Interviewer: The target is large ribosomal subunit protein bL9 from Campylobacterota: MKVLLIKDVKSLGKIGEIKEVADGYGKNFLIAKGLALHATNEVLARHKAEQKRAAAKEEEDIKNAKELAEKLNSTKLTIKHKVGANDQLIGSVTNKEISEELENQFSIIIDRKNISIDTKMKHIGIFEVTCKLGFGINANLKIDIIAG

The starting nanobody is: QVQLVETGGGLVQPGGSLRLSCTASGFTFSDYYMRWVRQAPGKGLEWLSGINSSGGSITYADSVKGRFTISRDNAKNTLYLQMNSLQPDDTAVYFCAAIRSYEVGGNTVGARRIYWGQGTQVTVSS

This is the structural model for those sequences.
Amino acid sequence: MKVLLIKDVKSLGKIGEIKEVADGYGKNFLIAKGLALHATNEVLARHKAEQKRAAAKEEEDIKNAKELAEKLNSTKLTIKHKVGANDQLIGSVTNKEISEELENQFSIIIDRKNISIDTKMKHIGIFEVTCKLGFGINANLKIDIIAG
Amino acid sequence: QVQLVETGGGLVQPGGSLRLSCTASGFTFSDYYMRWVRQAPGKGLEWLSGINSSGGSITYADSVKGRFTISRDNAKNTLYLQMNSLQPDDTAVYFCAAIRSYEVGGNTVGARRIYWGQGTQVTVSS
Repeated sequence: MKVLLIKDVKSLGKIGEIKEVADGYGKNFLIAKGLALHATNEVLARHKAEQKRAAAKEEEDIKNAKELAEKLNSTKLTIKHKVGANDQLIGSVTNKEISEELENQFSIIIDRKNISIDTKMKHIGIFEVTCKLGFGINANLKIDIIAG
Repeated sequence: QVQLVETGGGLVQPGGSLRLSCTASGFTFSDYYMRWVRQAPGKGLEWLSGINSSGGSITYADSVKGRFTISRDNAKNTLYLQMNSLQPDDTAVYFCAAIRSYEVGGNTVGARRIYWGQGTQVTVSS
């Protein structure tokens, strides 16, 4: 029988693959356990429509990521931070703070887990951080730390 | 036609509460990161809170944390803001905004196609 996998199945295939299997294995294990659907003409037609929608969504998301990267590469985010002697920061600028200020100042949504701080921000001045946008697309965001 | 309509504003005494609603039409509400911002008289926009498309991730500005609660009902295309313990400095026009978003490893990213509501006035005065 033909089955459409709706979960990854070790040694058989991944979610979304169509496999030919023995009827007993298909009915009594794969379908019964909720790992697959019987690949009827109706199931296959729905699967193709879902694949087309998923591909269109991914194409749109890649386009959004490229546009966002251009915007971030030209953006300077101003952050006020507590400063001690000799322009040294009290504490550190965190990716949580950067994420919140991106939303506040520019309506840009980037989860803090997608912001990499490679250079310690120990003093006032201009720094760069990396924003991970998916699809292998990254952006460099300038951070302007000022006394506040 | 895209539309965001805020309701629930009005006059309230200090310490009081209001619940704002933002009803969306003309776009797929469940694809959008939603947020509340406000603009006090003579001031710029202040971000208050955001909520991802599923409602699973919520953020608040420090100025409202513990007093305001954001929520959404994707079946009703509606965003909410419950505002408690209101003070005179909460007086502002309150706006909802929708930001087209996507997920990267379960984390939200987005900045494209930002829609804005017309705003609703909240006045906190004795």

Designer: All structures and changes in binding here come from computation, not measurement.

Interviewer: Numbering each chain sequentially, what does the binder edit N107G do?

Designer: Predicted binding is reduced. Asn107, in CDR3, rests against the target's Asp111 and Lys113 and hydrogen-bonds to its Asn114. Glycine has no side chain to do either, which may be why the design has no reliable placement on the target. The parent sequence stays.

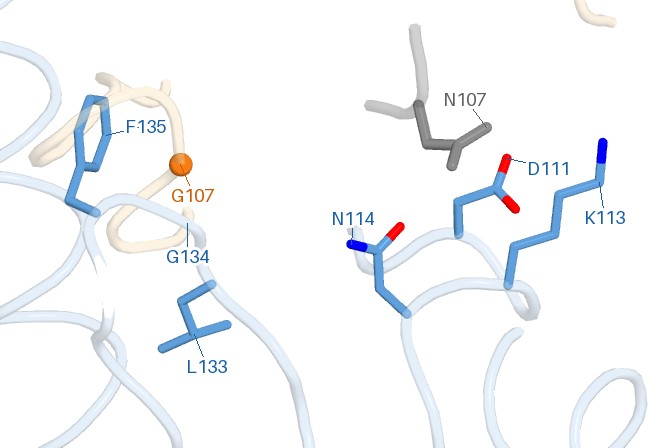
N107G is overlaid on the parent's pose, with the old side chain gray, the new residue orange, and target residues including Asp111, Lys113 and Asn114 blue. Here and below, any dashes link polar atoms that lie close in one sampled model; a bond that most other predictions lack is treated as absent in the text.

Interviewer: What about A111K, in the same loop?

Designer: That design ranks lower and is set aside. Binder Ala111 sits against target Ile108. A long, charged lysine may not fit where a methyl group does, though the modelled complex is too uncertain to show it.

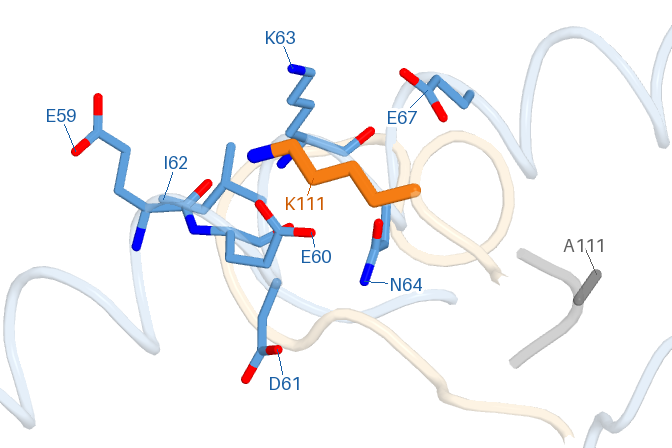
A111K is overlaid on the parent's pose near target Glu60, Lys63, Asn64 and Glu67.

Interviewer: And T108L?

Designer: It is predicted to bind more weakly, so threonine stays. Thr108 in CDR3 touches target Ile109 and forms a backbone-to-backbone hydrogen bond with target Asp111. Leucine leaves the binding mode unclear. Threonine favors an extended backbone, which plausibly supports that pairing.

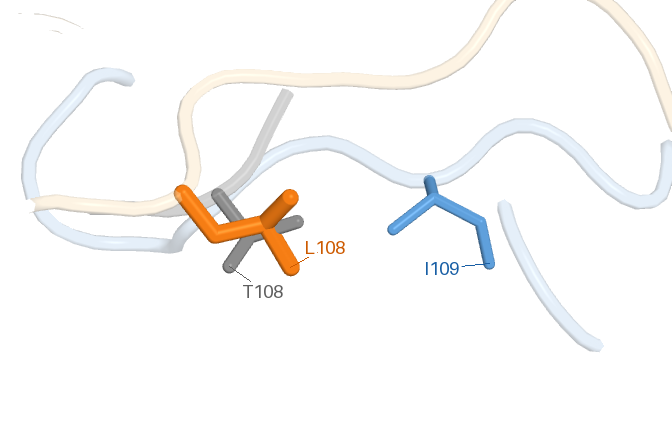
T108L is shown beside target Ile109.

Interviewer: How does Y102V fare?

Designer: Predicted binding is greatly reduced, and the edit is dropped. Tyr102 in CDR3 lies against the target's Asp61, Ala65 and Phe135 and hydrogen-bonds to the backbone of its Leu133. Valine yields no dependable complex, probably because it lacks the ring's reach and the hydroxyl.

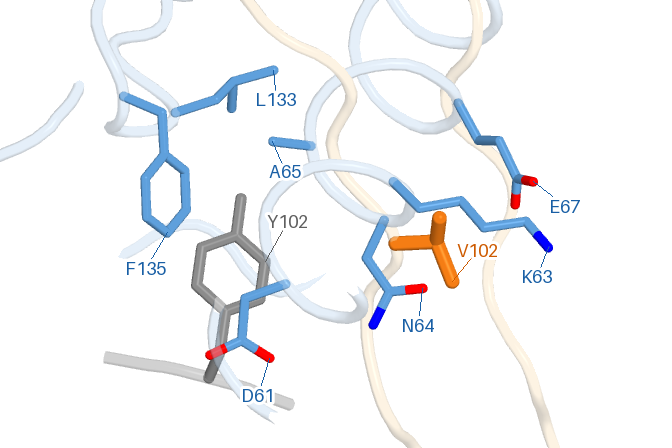
Y102V is overlaid on the parent's pose among target Asp61, Ala65, Leu133 and Phe135.

Interviewer: What happens in CDR1 with R35A?

Designer: It is predicted to be deleterious, so arginine remains. Binder Arg35 hydrogen-bonds to target Ser107 and the backbone of target Glu103. Alanine's side chain cannot donate such bonds, which may explain why its docking is uncertain.

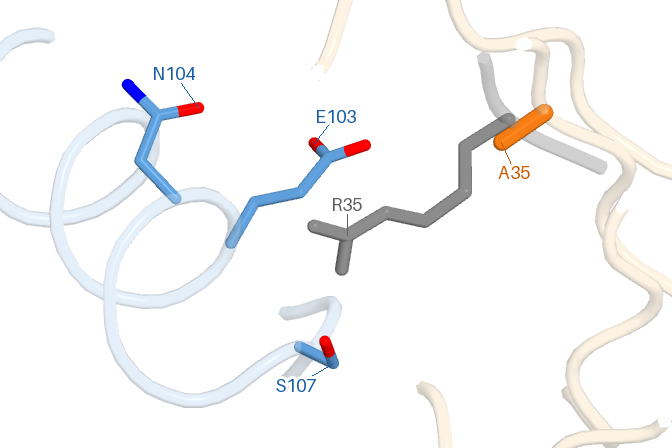
R35A is shown with target Glu103, Asn104 and Ser107.

Interviewer: And I114E, back in CDR3?

Designer: Predicted binding is improved. Binder Ile114 only grazes target Ser107, whereas glutamate hydrogen-bonds to it. An acceptor seems a better neighbor for that serine than a hydrocarbon. This design becomes the parent sequence.

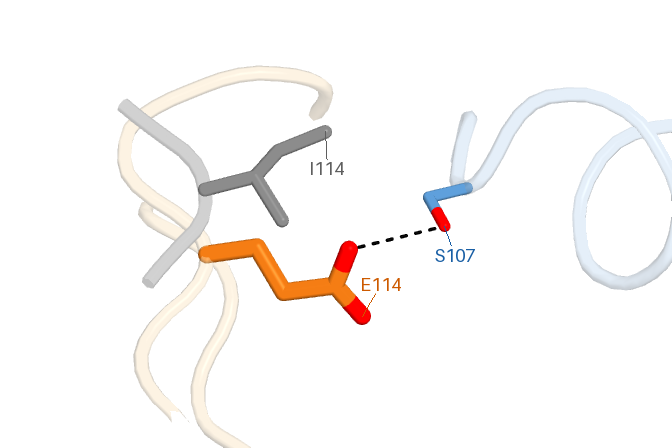
I114E is shown beside target Ser107.

Interviewer: What does G110V do to that parent?

Designer: It ranks far lower and is not kept. Gly110 in CDR3 pairs its backbone with that of target Ile109. With valine, no convincing arrangement emerges. A branched side chain may keep the backbones apart.

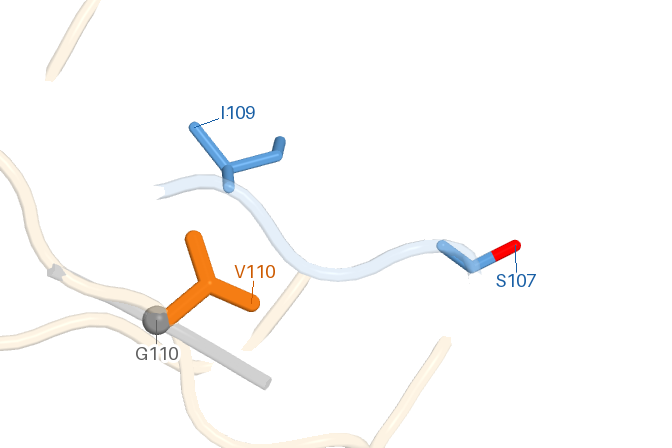
G110V is shown with target Ser107 and Ile109.

Interviewer: How about G110M?

Designer: This design is predicted to bind much more weakly, so it is dropped too. Methionine is flexible and unbranched, yet its complex is also uncertain. Branching alone therefore seems not to be the obstacle to pairing with target Ile109.

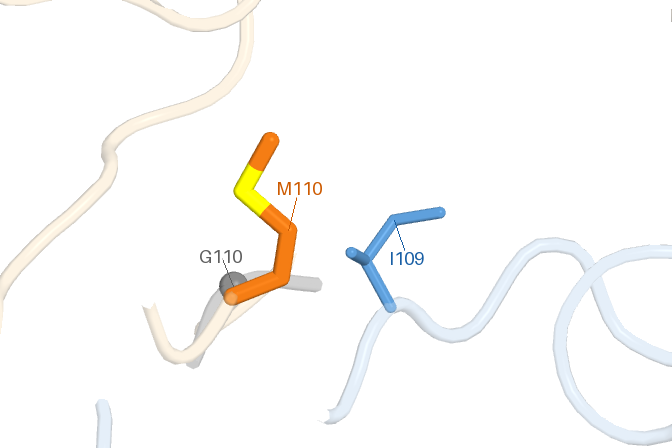
G110M is shown beside target Ile109.

Interviewer: And G110T?

Designer: Predicted binding is again sharply reduced, and glycine stays. Threonine offers a hydroxyl, but gives no trustworthy fit to replace the backbone pairing. Adding polarity apparently does not compensate for the bulk.

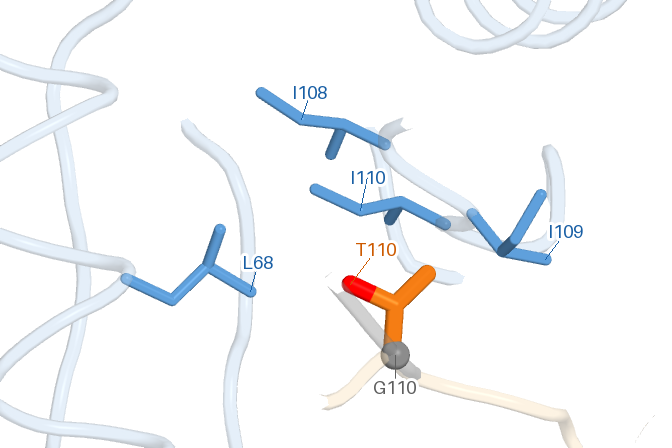
G110T is shown with target Leu68, Ile108, Ile109 and Ile110.

Interviewer: What about its neighbor, with V109S?

Designer: The edit is predicted to be strongly deleterious and is discarded. Binder Val109 only brushes the target's Leu68, Ile109, Asn114, Lys132 and Leu133, and the serine design cannot be placed reliably. Such light contacts do not explain so large a loss. Valine may help shape the loop or shelter a hydrophobic patch.

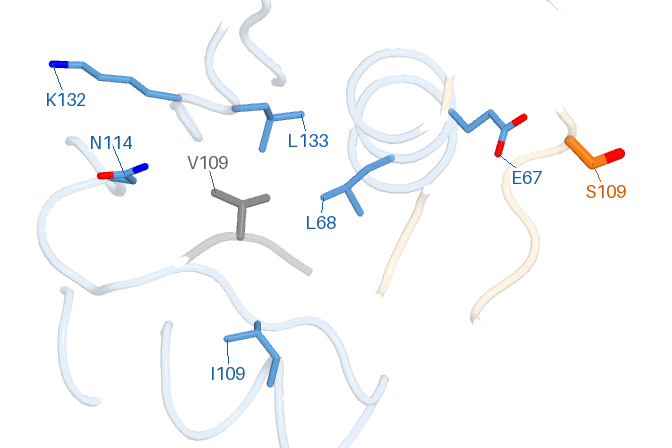
V109S is overlaid on the parent's pose near target Leu68, Ile109, Asn114, Lys132 and Leu133.

Interviewer: How does Y33V compare?

Designer: It ranks far below the parent sequence, which stands. Tyr33 in CDR1 hydrogen-bonds to target Glu103 and leans on both that residue and target Ile109. Valine is hydrophobic but probably too short to span them, and the binder's position becomes doubtful.

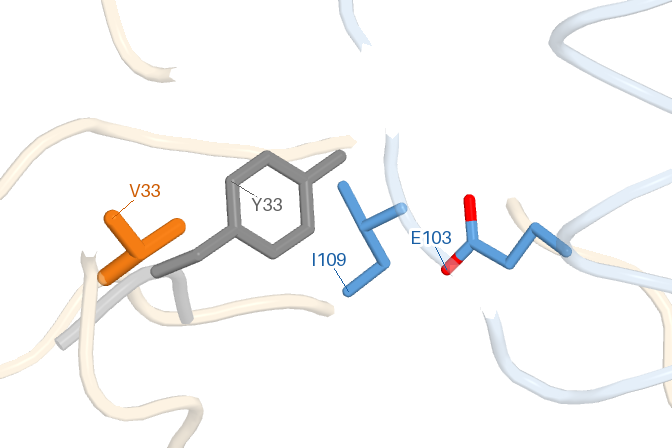
Y33V is shown with target Glu103 and Ile109.

Interviewer: What does G110E give?

Designer: Much weaker predicted binding, so it is not adopted. Glutamate leaves no credible model of the pairing with target Ile109. Since hydrophobic, polar and charged replacements all fare badly, binder position 110 probably needs glycine's small size or backbone freedom.

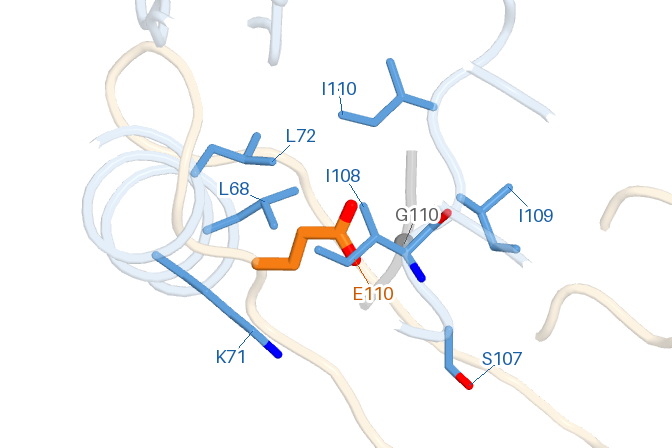
G110E is overlaid on the parent's pose near target Leu68, Lys71, Ile108 and Ile109.

Interviewer: And Y33K?

Designer: Predicted binding is greatly reduced, and tyrosine stays. Lysine could in principle pair with target Glu103, but no well-defined complex supports that. Together with the valine design, this suggests that neither charge nor hydrophobicity alone replaces tyrosine against target Glu103 and Ile109.

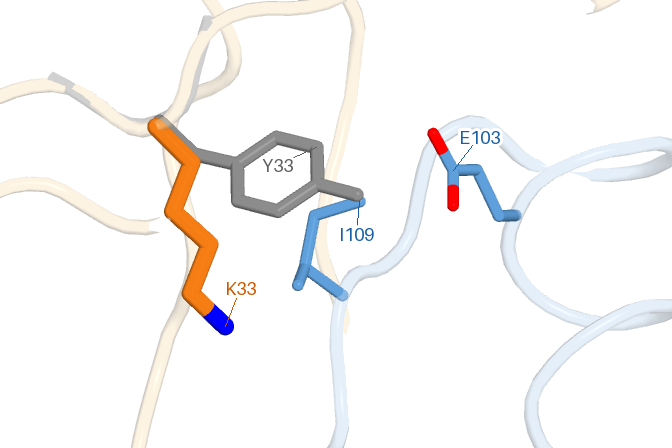
Y33K is overlaid on the parent's pose beside target Glu103 and Ile109.

Interviewer: What happens with R112G?

Designer: The design is predicted to bind much more tightly. Arg112 in CDR3 hydrogen-bonds to target Asn64, which glycine scarcely reaches. Elsewhere, binder Tyr102 and Val109 both settle against target Leu133. Meanwhile, binder Asn107 loses its hydrogen bond to target Asn114, and binder Thr108 and Ala111 stop packing against target Ile109 and Ile108, respectively. Glycine may let the loop reseat around the hydrophobic leucine, outweighing those losses. The parent sequence now carries I114E+R112G.

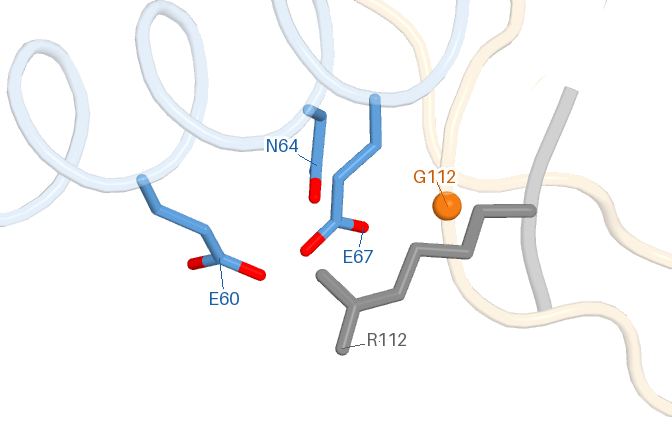
R112G is shown with target Glu60, Asn64 and Glu67.

Interviewer: How does Y102L do on that parent?

Designer: It ranks lower, so tyrosine is retained. Leucine keeps contact with target Asp61 and adds target Ala65, but gives up the packing against target Leu133 and Phe135 and the hydrogen bond to the Leu133 backbone. Binder Asp31 gains a salt bridge to target Lys57 and binder Val104 meets target Asn114, while binder Ile99 leaves target Ile109. Like valine, leucine seems unable to bridge this site as tyrosine does.

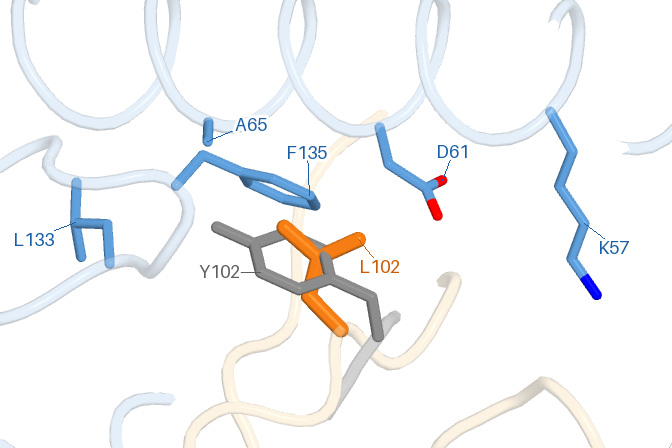
Y102L is shown with target Lys57, Asp61, Ala65, Leu133 and Phe135.

Interviewer: And N107G on this same parent?

Designer: Here it is predicted to be beneficial, and it is kept. Binder Asn107 rests against target Asp111 and Lys113, which glycine only skims. Binder Arg100 now lies against target Glu60, and binder Val104 gains a backbone hydrogen bond to target Asn114 and contact with target Leu133. The same edit ranks lower in the starting nanobody, where the asparagine still hydrogen-bonds to target Asn114. With that bond already gone, removing the side chain may cost little and let the loop adjust.

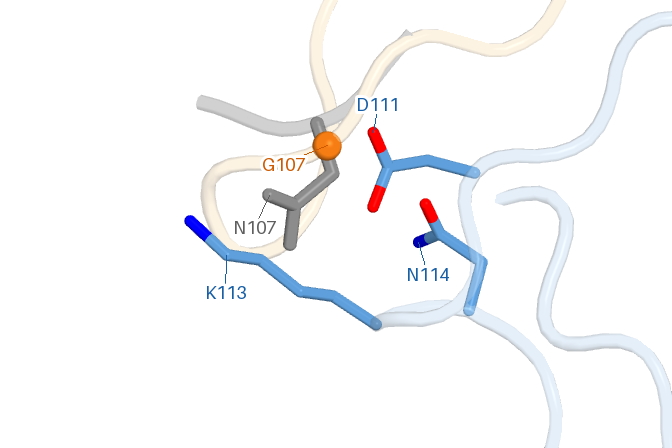
N107G is shown with target Asp111, Lys113 and Asn114.

Interviewer: Which design ranks highest overall?

Designer: The one with N107G+R112G+I114E, which is predicted to bind far more tightly than the start and has a confidently modelled interface: QVQLVETGGGLVQPGGSLRLSCTASGFTFSDYYMRWVRQAPGKGLEWLSGINSSGGSITYADSVKGRFTISRDNAKNTLYLQMNSLQPDDTAVYFCAAIRSYEVGGGTVGAGREYWGQGTQVTVSS

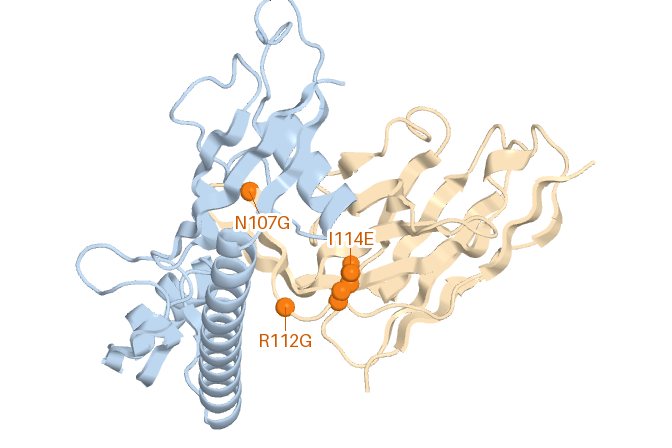
The whole final complex is shown with the target pale blue, the binder pale orange and the edited positions as orange spheres.

Interviewer: What does this target want from a binder?

Designer: The predictions favor a CDR3 that pairs backbone to backbone with the target's loop, through binder Thr108 to target Asp111 and binder Gly110 to target Ile109. They also favor hydrophobic cover for target Leu133 from binder Tyr102, Val104 and Val109, with the tyrosine supplying a hydrogen bond too. In CDR1, they favor aromatic Tyr33 against target Ile109 and positively charged Arg35 beside target Glu103 and Ser107.

Within the binder, glycine is preferred at 112, and at 107 once the other retained edits are present. Glutamate outranks isoleucine at 114, although its hydrogen bond to target Ser107 is absent from the final model. The predictions argue against adding a side chain at 110, enlarging Thr108 to leucine or Ala111 to lysine, putting serine at 109, truncating Arg35, or giving up the tyrosine at 33 or 102.